Replacements in a nanobody directed at a Myroides marinus DUF4840 protein

The target, a DUF4840 domain-containing protein from Myroides marinus (possibly one domain of it): MNKVIRTKSFMLLFSLVGISFASCSSDDNSNMPVNEPVTLEEINGAYTGKAKIGQGNVVNEVNAAFLVKENVLSFEEFPIKEIVGSVIEDKSKVDETVAKIGKVEYKIDFKATLNNTKTAVIFDFTPKALELNVPEGEAVKKVVANVVAPVQGAFVKQGISVLSFQVDVDKVTVDGTEKGEFVKIKYVFHPFAKKSK

The starting binder, a 122-residue nanobody: QVQLQESGGGLVQAGGSLRLSCAASGNIRKGSDMGWYRQAPGKEREFVAGIFGVDVPLYADSVKGRFTISRDNAKNTVYLQMNSLKPEDTAVYYCAVLPNRFNPLFDDYAYWGQGTQVTVSS

Structure prediction before any mutation:
């Protein structure tokens, strides 16, 4: 039994990753699944999970999904709440404004390589800017969010296949002008489980 | 219940190298994620490099190609070889034992070392 002093309860997802091996005997971590061999083609498919989205001292969680195919990671509905909240004047209107914008597609190109032991796929993402038309009052603001991938992502298999990665929005422009005092938005997709076919 | 002992920090000229070590002791599960974060004055702590499980090294984009993380599982020790150091690498470097899931953004479940100063002069 492993007890860890912690501030949040993310151990639940790990137990759902099919820690089905029944050994309780105790002596070290040898009963935990190790990373199974993987291939590059195994990364392709649909993924679901909870994204953690941090901005300053605020962290929100949202359900999200994406598709991996042909070296592109694609969202049909990318989370935009924090971008909208950063650019509209009336913060009480953020949810209403997000609803008016609707679903925002977003695609991220990547290069993928196997690690030396062929037990993980390592991702180098090359995100492009995210463009939004944000209504406020009678006007529509043209927002360009600069997206970066500050760390490599990974795909591993431990009973089930999971993919984890991070992107940040580190600046936004509104109608061509960079917003001053922008607080970076961090998007952490960890872990996202591959759906069974 | 986990103690992390860091070593190897110091002052080095730009372009130089340092090797950080972090020995973990106490009741630590084999294959726990281990890694390095850094914090420069006036900046938030940021991920540098980590080993997911026992054999999946991941790097921040800012250090990829210059830094190499490795571990000696028999000694519960993780190493960070830092080459081609830049003044921008100046920071306190913290060793961490991470939750049993990789999470480079947040330290919610980590044990942390005391930190070791790395200073890169121009």

The site lay on target strands carrying K52, V59, I122, D124, A154, V156, K186 and V188, and on loops including N115 to A120 and P150 to Q152. The nanobody's CDR2 hydrogen bonded to target N115, T117 and T119 through D55, and to Q152 through Y59. In CDR3, L105 and F106 lay against target V188 and its neighbours. From the framework, E44 and K64 formed salt bridges with target K186 and D124.

All structures and changes in binding described here were computed, and none was measured. Numbering runs sequentially along each chain, without an antibody scheme. Each mutant was made from, and compared with, the reference, meaning the best design up to that point.

K30Y, in CDR1, was predicted to destabilize the complex severely. The lysine had only grazed target N29, yet with tyrosine no reliable binding pose emerged. So slight a contact did not explain the loss.

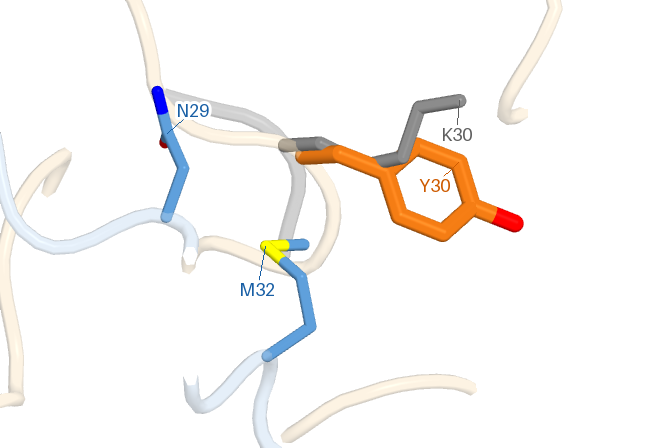
K30Y near target N29 and M32, with the old side chain in gray, the new one in orange and target residues in blue. Only one of the repeated predictions is pictured each time, with dashes for its possible hydrogen bonds; the discussion ignores those that don't recur across predictions.

N103L, in CDR3, was predicted to stabilize the complex, and this mutant became the reference. The asparagine had brushed target V188, whereas the leucine brushed H190 in a shifted pose. A nonpolar side chain may be cheaper to shield from water here than an amide without a partner, although neither residue made much contact.

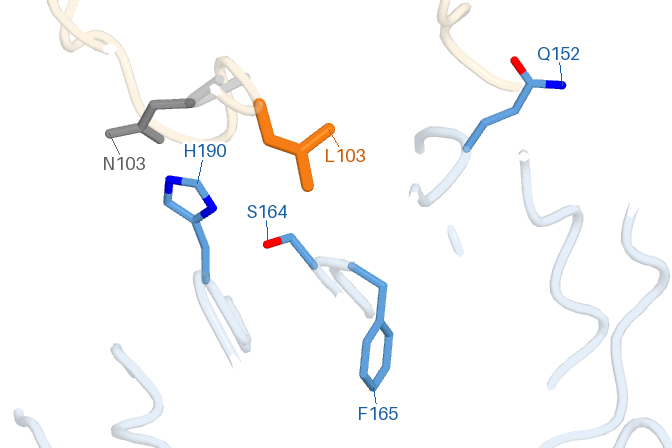
N103L with target Q152, S164, F165 and H190.

Combining Y59H, F102S and D108F gave a large predicted destabilization, with no dependable pose. Binder Y59 had bonded to target Q152 through its backbone, which histidine could in principle also do. F102 had packed against target A154, V156 and H190, while D108 had merely skimmed R6 and F10. Losing the F102 ring was a plausible cause, but it was not tested alone.

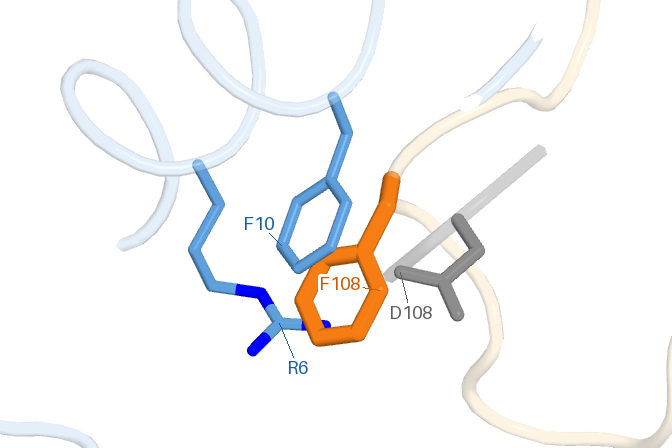
D108F beside target R6 and F10.

D107Y, also in CDR3, was predicted to be strongly destabilizing, and the complex could not be modelled with confidence. The aspartate had made only a glancing contact with target K3. Its charge may have suited that lysine or helped shape the loop, but the contacts did not account for so large an effect.

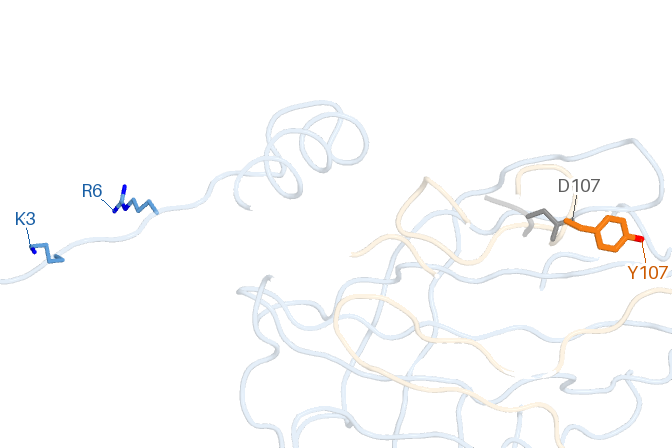
D107Y near target K3 and R6.

The mutant carrying R29K, D55T and Y59T was predicted to destabilize the complex greatly and yielded no credible pose. Binder R29 had rested on target S23 and C24, D55 had bonded to N115, T117 and T119, and Y59 had paired with Q152. Threonine lacks the carboxylate that lets aspartate accept bonds from several hydroxyls, though any of these replacements could have been responsible.

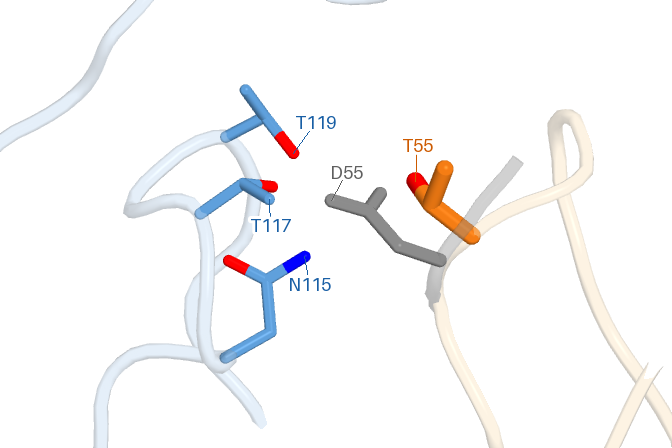
D55T against target N115, T117 and T119.

A large destabilization was also predicted for D55F with P99S and R101K, which left the pose unresolved. Phenylalanine could not reproduce the side-chain bonds of D55 to the target's threonines. Binder R101 had bonded to target N35 and Q158, an arrangement that lysine, with its single amino group, might struggle to maintain. P99 had made no lasting contact.

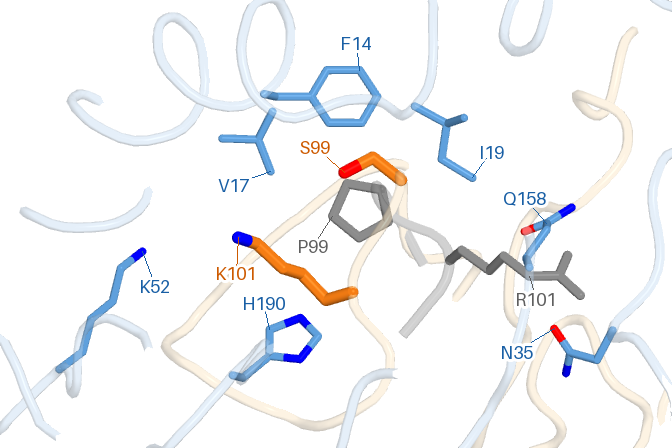
R101K and P99S with target residues including N35, K52, Q158 and H190.

D55Y, L58Y and D107S together were predicted to destabilize the complex heavily, again without a trustworthy pose. One tyrosine replaced the compact acid facing target T117 and T119, and the other replaced a leucine seated on I122 and A154. Crowding at either place was conceivable, as was a cost of removing the D107 charge near target K3.

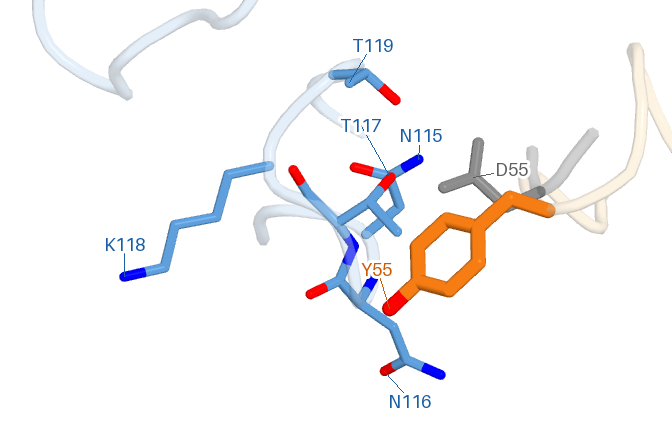
D55Y beside the target loop from N115 to T119.

For V56W, L58N and P99Y, the prediction was a major destabilization, and no pose was convincing. Binder V56 had sat on target A120 and L58 on I122 and A154, while P99 had stayed clear. Tryptophan may have been too large for this nonpolar patch and asparagine too polar, but their effects could not be separated.

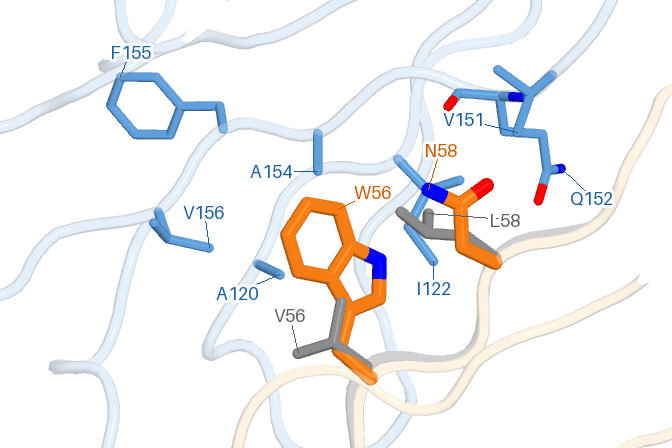
V56W and L58N with target residues including A120, I122 and A154.

L103F, F106L and A110H were predicted to leave the stability of the complex essentially unchanged, so the reference stood. Binder F103 grazed target H190 as the leucine had, and position 110 remained out of contact. In a shifted pose, L106 kept the phenylalanine's packing on target V188 and added K52 and V59, while binder V54 and Y109 reached target M32 and R6. Position 106 therefore seemed able to do without an aromatic ring.

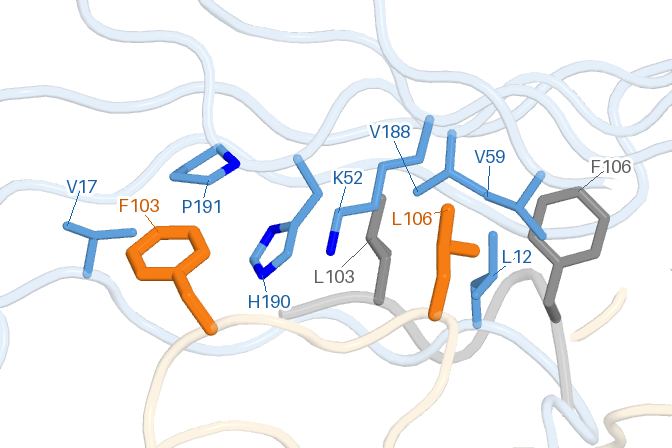
F106L and L103F with target residues including K52, V59, V188 and H190.

P99N with L105G and F106R was predicted to destabilize the complex. Binder L105 had covered target Q166 and V188, and F106 had shared V188; neither glycine nor arginine held a steady contact, and position 99 still had none. The pose moved, and binder D55 traded its bonds to target N115 and T117 for one to N35. Uncovering the nonpolar surface around V188 was the likeliest cost.

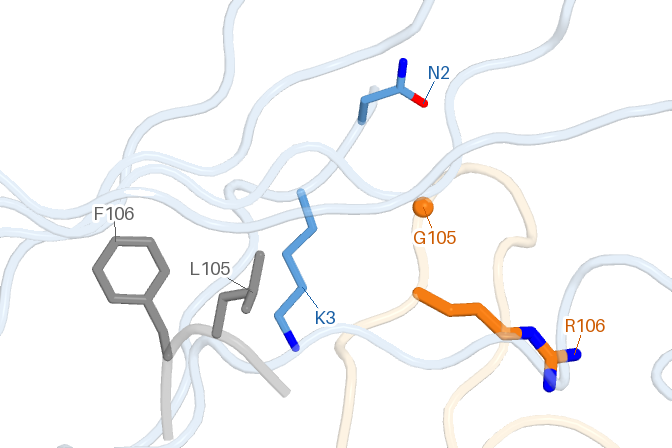
L105G and F106R with target N2 and K3.

G53R, P99R and N100D were together predicted to stabilize the complex, and all three passed into a new reference. Where glycine had made no contact, binder R53 packed on target V156 and bonded to N35 through its backbone. D100 came lightly against target K52, an opposite charge, while R99 made no steady contact. As the pose shifted, binder F52 gained target A154 and H190, and V54 gained M32, though D55 lost N115 and its bond to T117. The long arginine probably filled unused space, but it was not tested alone.

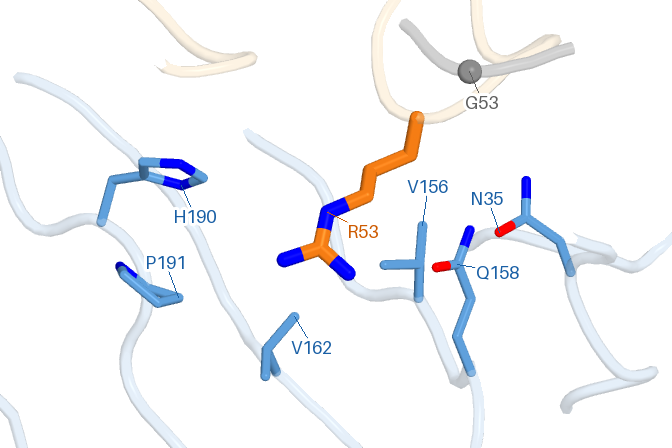
G53R with target residues including N35, V156 and Q158.

Introducing V54T, L105P and A110L led to a predicted destabilization. Binder position 54 lost its packing on target M32 and P33, and position 110 stayed out of contact. L105 had spanned target V59, K186 and V188, whereas proline scarcely reached V188. In the altered pose, binder D100 bonded to target H190, but F52 left A154 and H190. As with glycine, the result suggested that position 105 needed the reach of a leucine.

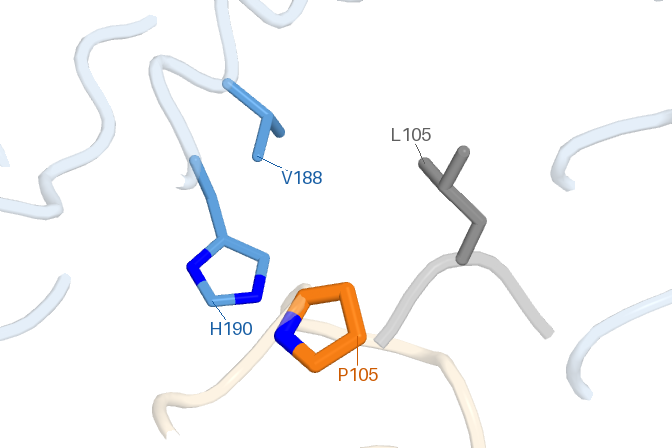
L105P beside target V188 and H190.

V54T with L58I and P104R was predicted to destabilize the complex sharply, and no reliable pose was found. Binder V54 had packed on target M32 and P33, and L58 on I122, Q152 and A154. P104 had no steady contact, but its ring may have held CDR3 in shape just ahead of L105 and F106.

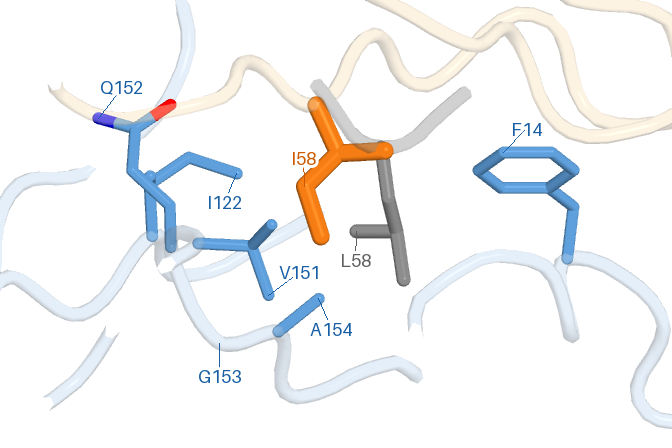
L58I with target residues including I122, Q152 and A154.

On its own, D100A was predicted to destabilize the complex. The aspartate's light contact with target K52 disappeared, the pose shifted, and binder F102 came off target H190. The acid may have helped position CDR3 through attraction to the lysine, making it more useful than its small contact implied.

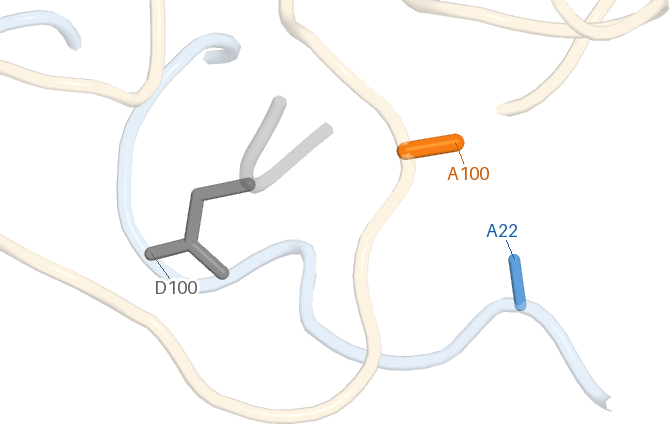
D100A with target A22.

V54T alone was predicted neither to stabilize nor to destabilize the complex appreciably, and was not kept. Valine had packed on target M32 and P33; the similarly sized threonine retained M32 and bonded to Q158 and the P33 backbone. The shifted pose also brought binder R101 near the like charge of target K52, perhaps offsetting those bonds. This pointed to the accompanying replacements as the trouble in the earlier V54T mutants.

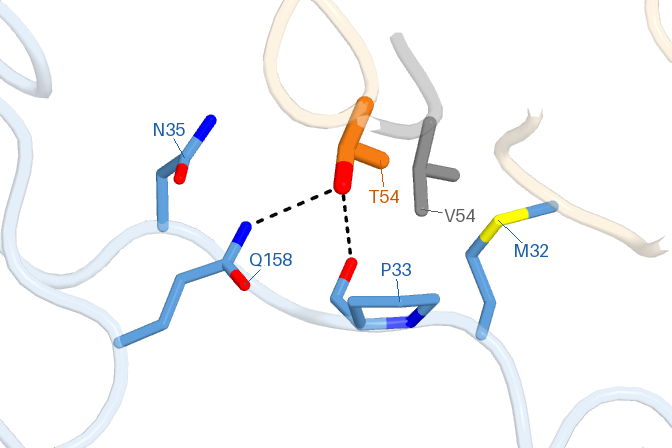
V54T with target M32, P33, N35 and Q158.

A large predicted destabilization followed from F52T, Y109A and A110L. Binder F52 had packed on target A154 and H190, and threonine reached neither. Positions 109 and 110 had no steady contact before or after. In the new pose, binder R53 slid from target N35 and V156 to P33, and V54 from M32 to N35. The F52 ring may have supported CDR2, although an internal role for Y109 could not be excluded.

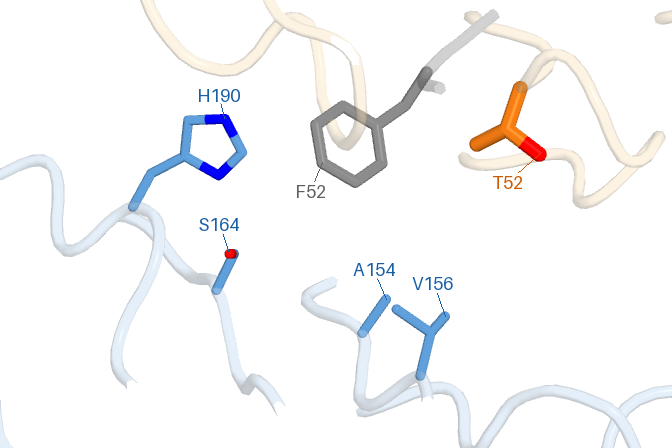
F52T with target A154, V156, S164 and H190.

P57A, L58I and A110L were predicted to stabilize the complex, making this mutant the reference. Binder A57 brushed target I122 and Q152 as proline had, I58 kept Q152 but gave up I122 and A154, and L110 made no steady contact. The pose shifted so that binder R53 added packing and a hydrogen bond at target N35 and D55 regained T117, while F52 lost A154 and H190, and V54 lost M32. Removing the proline may have let CDR2 settle differently. Both L58I and A110L had appeared in poorer mutants, so their effects could not be read apart from their partners.

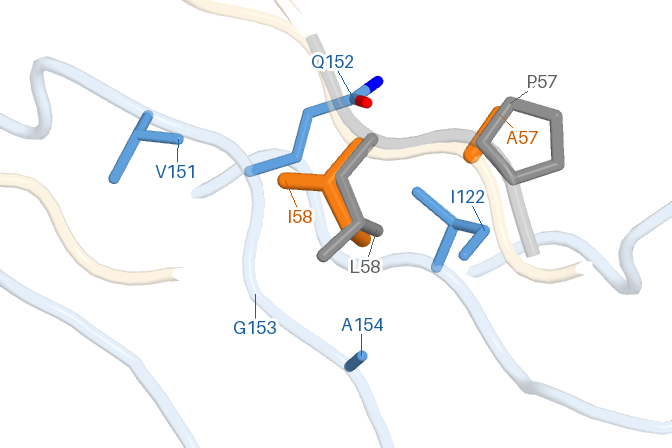
L58I and P57A with target I122, V151, Q152, G153 and A154.

That mutant was the best design overall, with a confidently modelled interface and a predicted stability far above that of the start. It carried G53R, P57A, L58I, P99R, N100D, N103L and A110L.

Its sequence: QVQLQESGGGLVQAGGSLRLSCAASGNIRKGSDMGWYRQAPGKEREFVAGIFRVDVAIYADSVKGRFTISRDNAKNTVYLQMNSLKPEDTAVYYCAVLRDRFLPLFDDYLYWGQGTQVTVSS

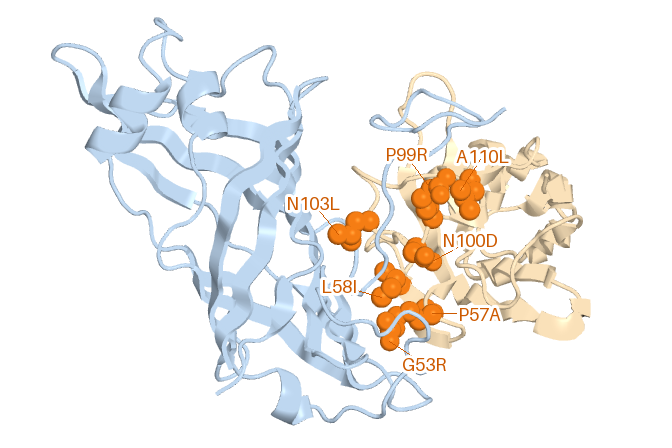
The final complex, with the target in pale blue, the binder in pale orange and the side chains that differ from the start as orange spheres.

For this target, the predictions favored a CDR2 rich in hydrogen bonds: arginine at binder position 53 against target N35, V156 and Q158, aspartate at 55 against N35, T117 and T119, and the Y59 backbone paired with Q152. Aliphatic residues at binder 56 and 58 covered target A120 and Q152. From the framework, F47 packed on target V151, the D61 backbone bonded to P150, and K64 paired with D124. In CDR3, the predictions favored an acid at 100 and sizeable nonpolar side chains at 102, 103, 105 and 106, facing target H190, F165, V188 and V59.

The predictions most clearly disfavored tyrosine at binder 30 or 107 and alanine at 100, each tested alone. Evidence from combined replacements also argued against replacing D55, shortening F52, F102 or L105, adding bulk at 56, and putting arginine at 104 or 106. Even residues that hardly met the target were not always safe to replace.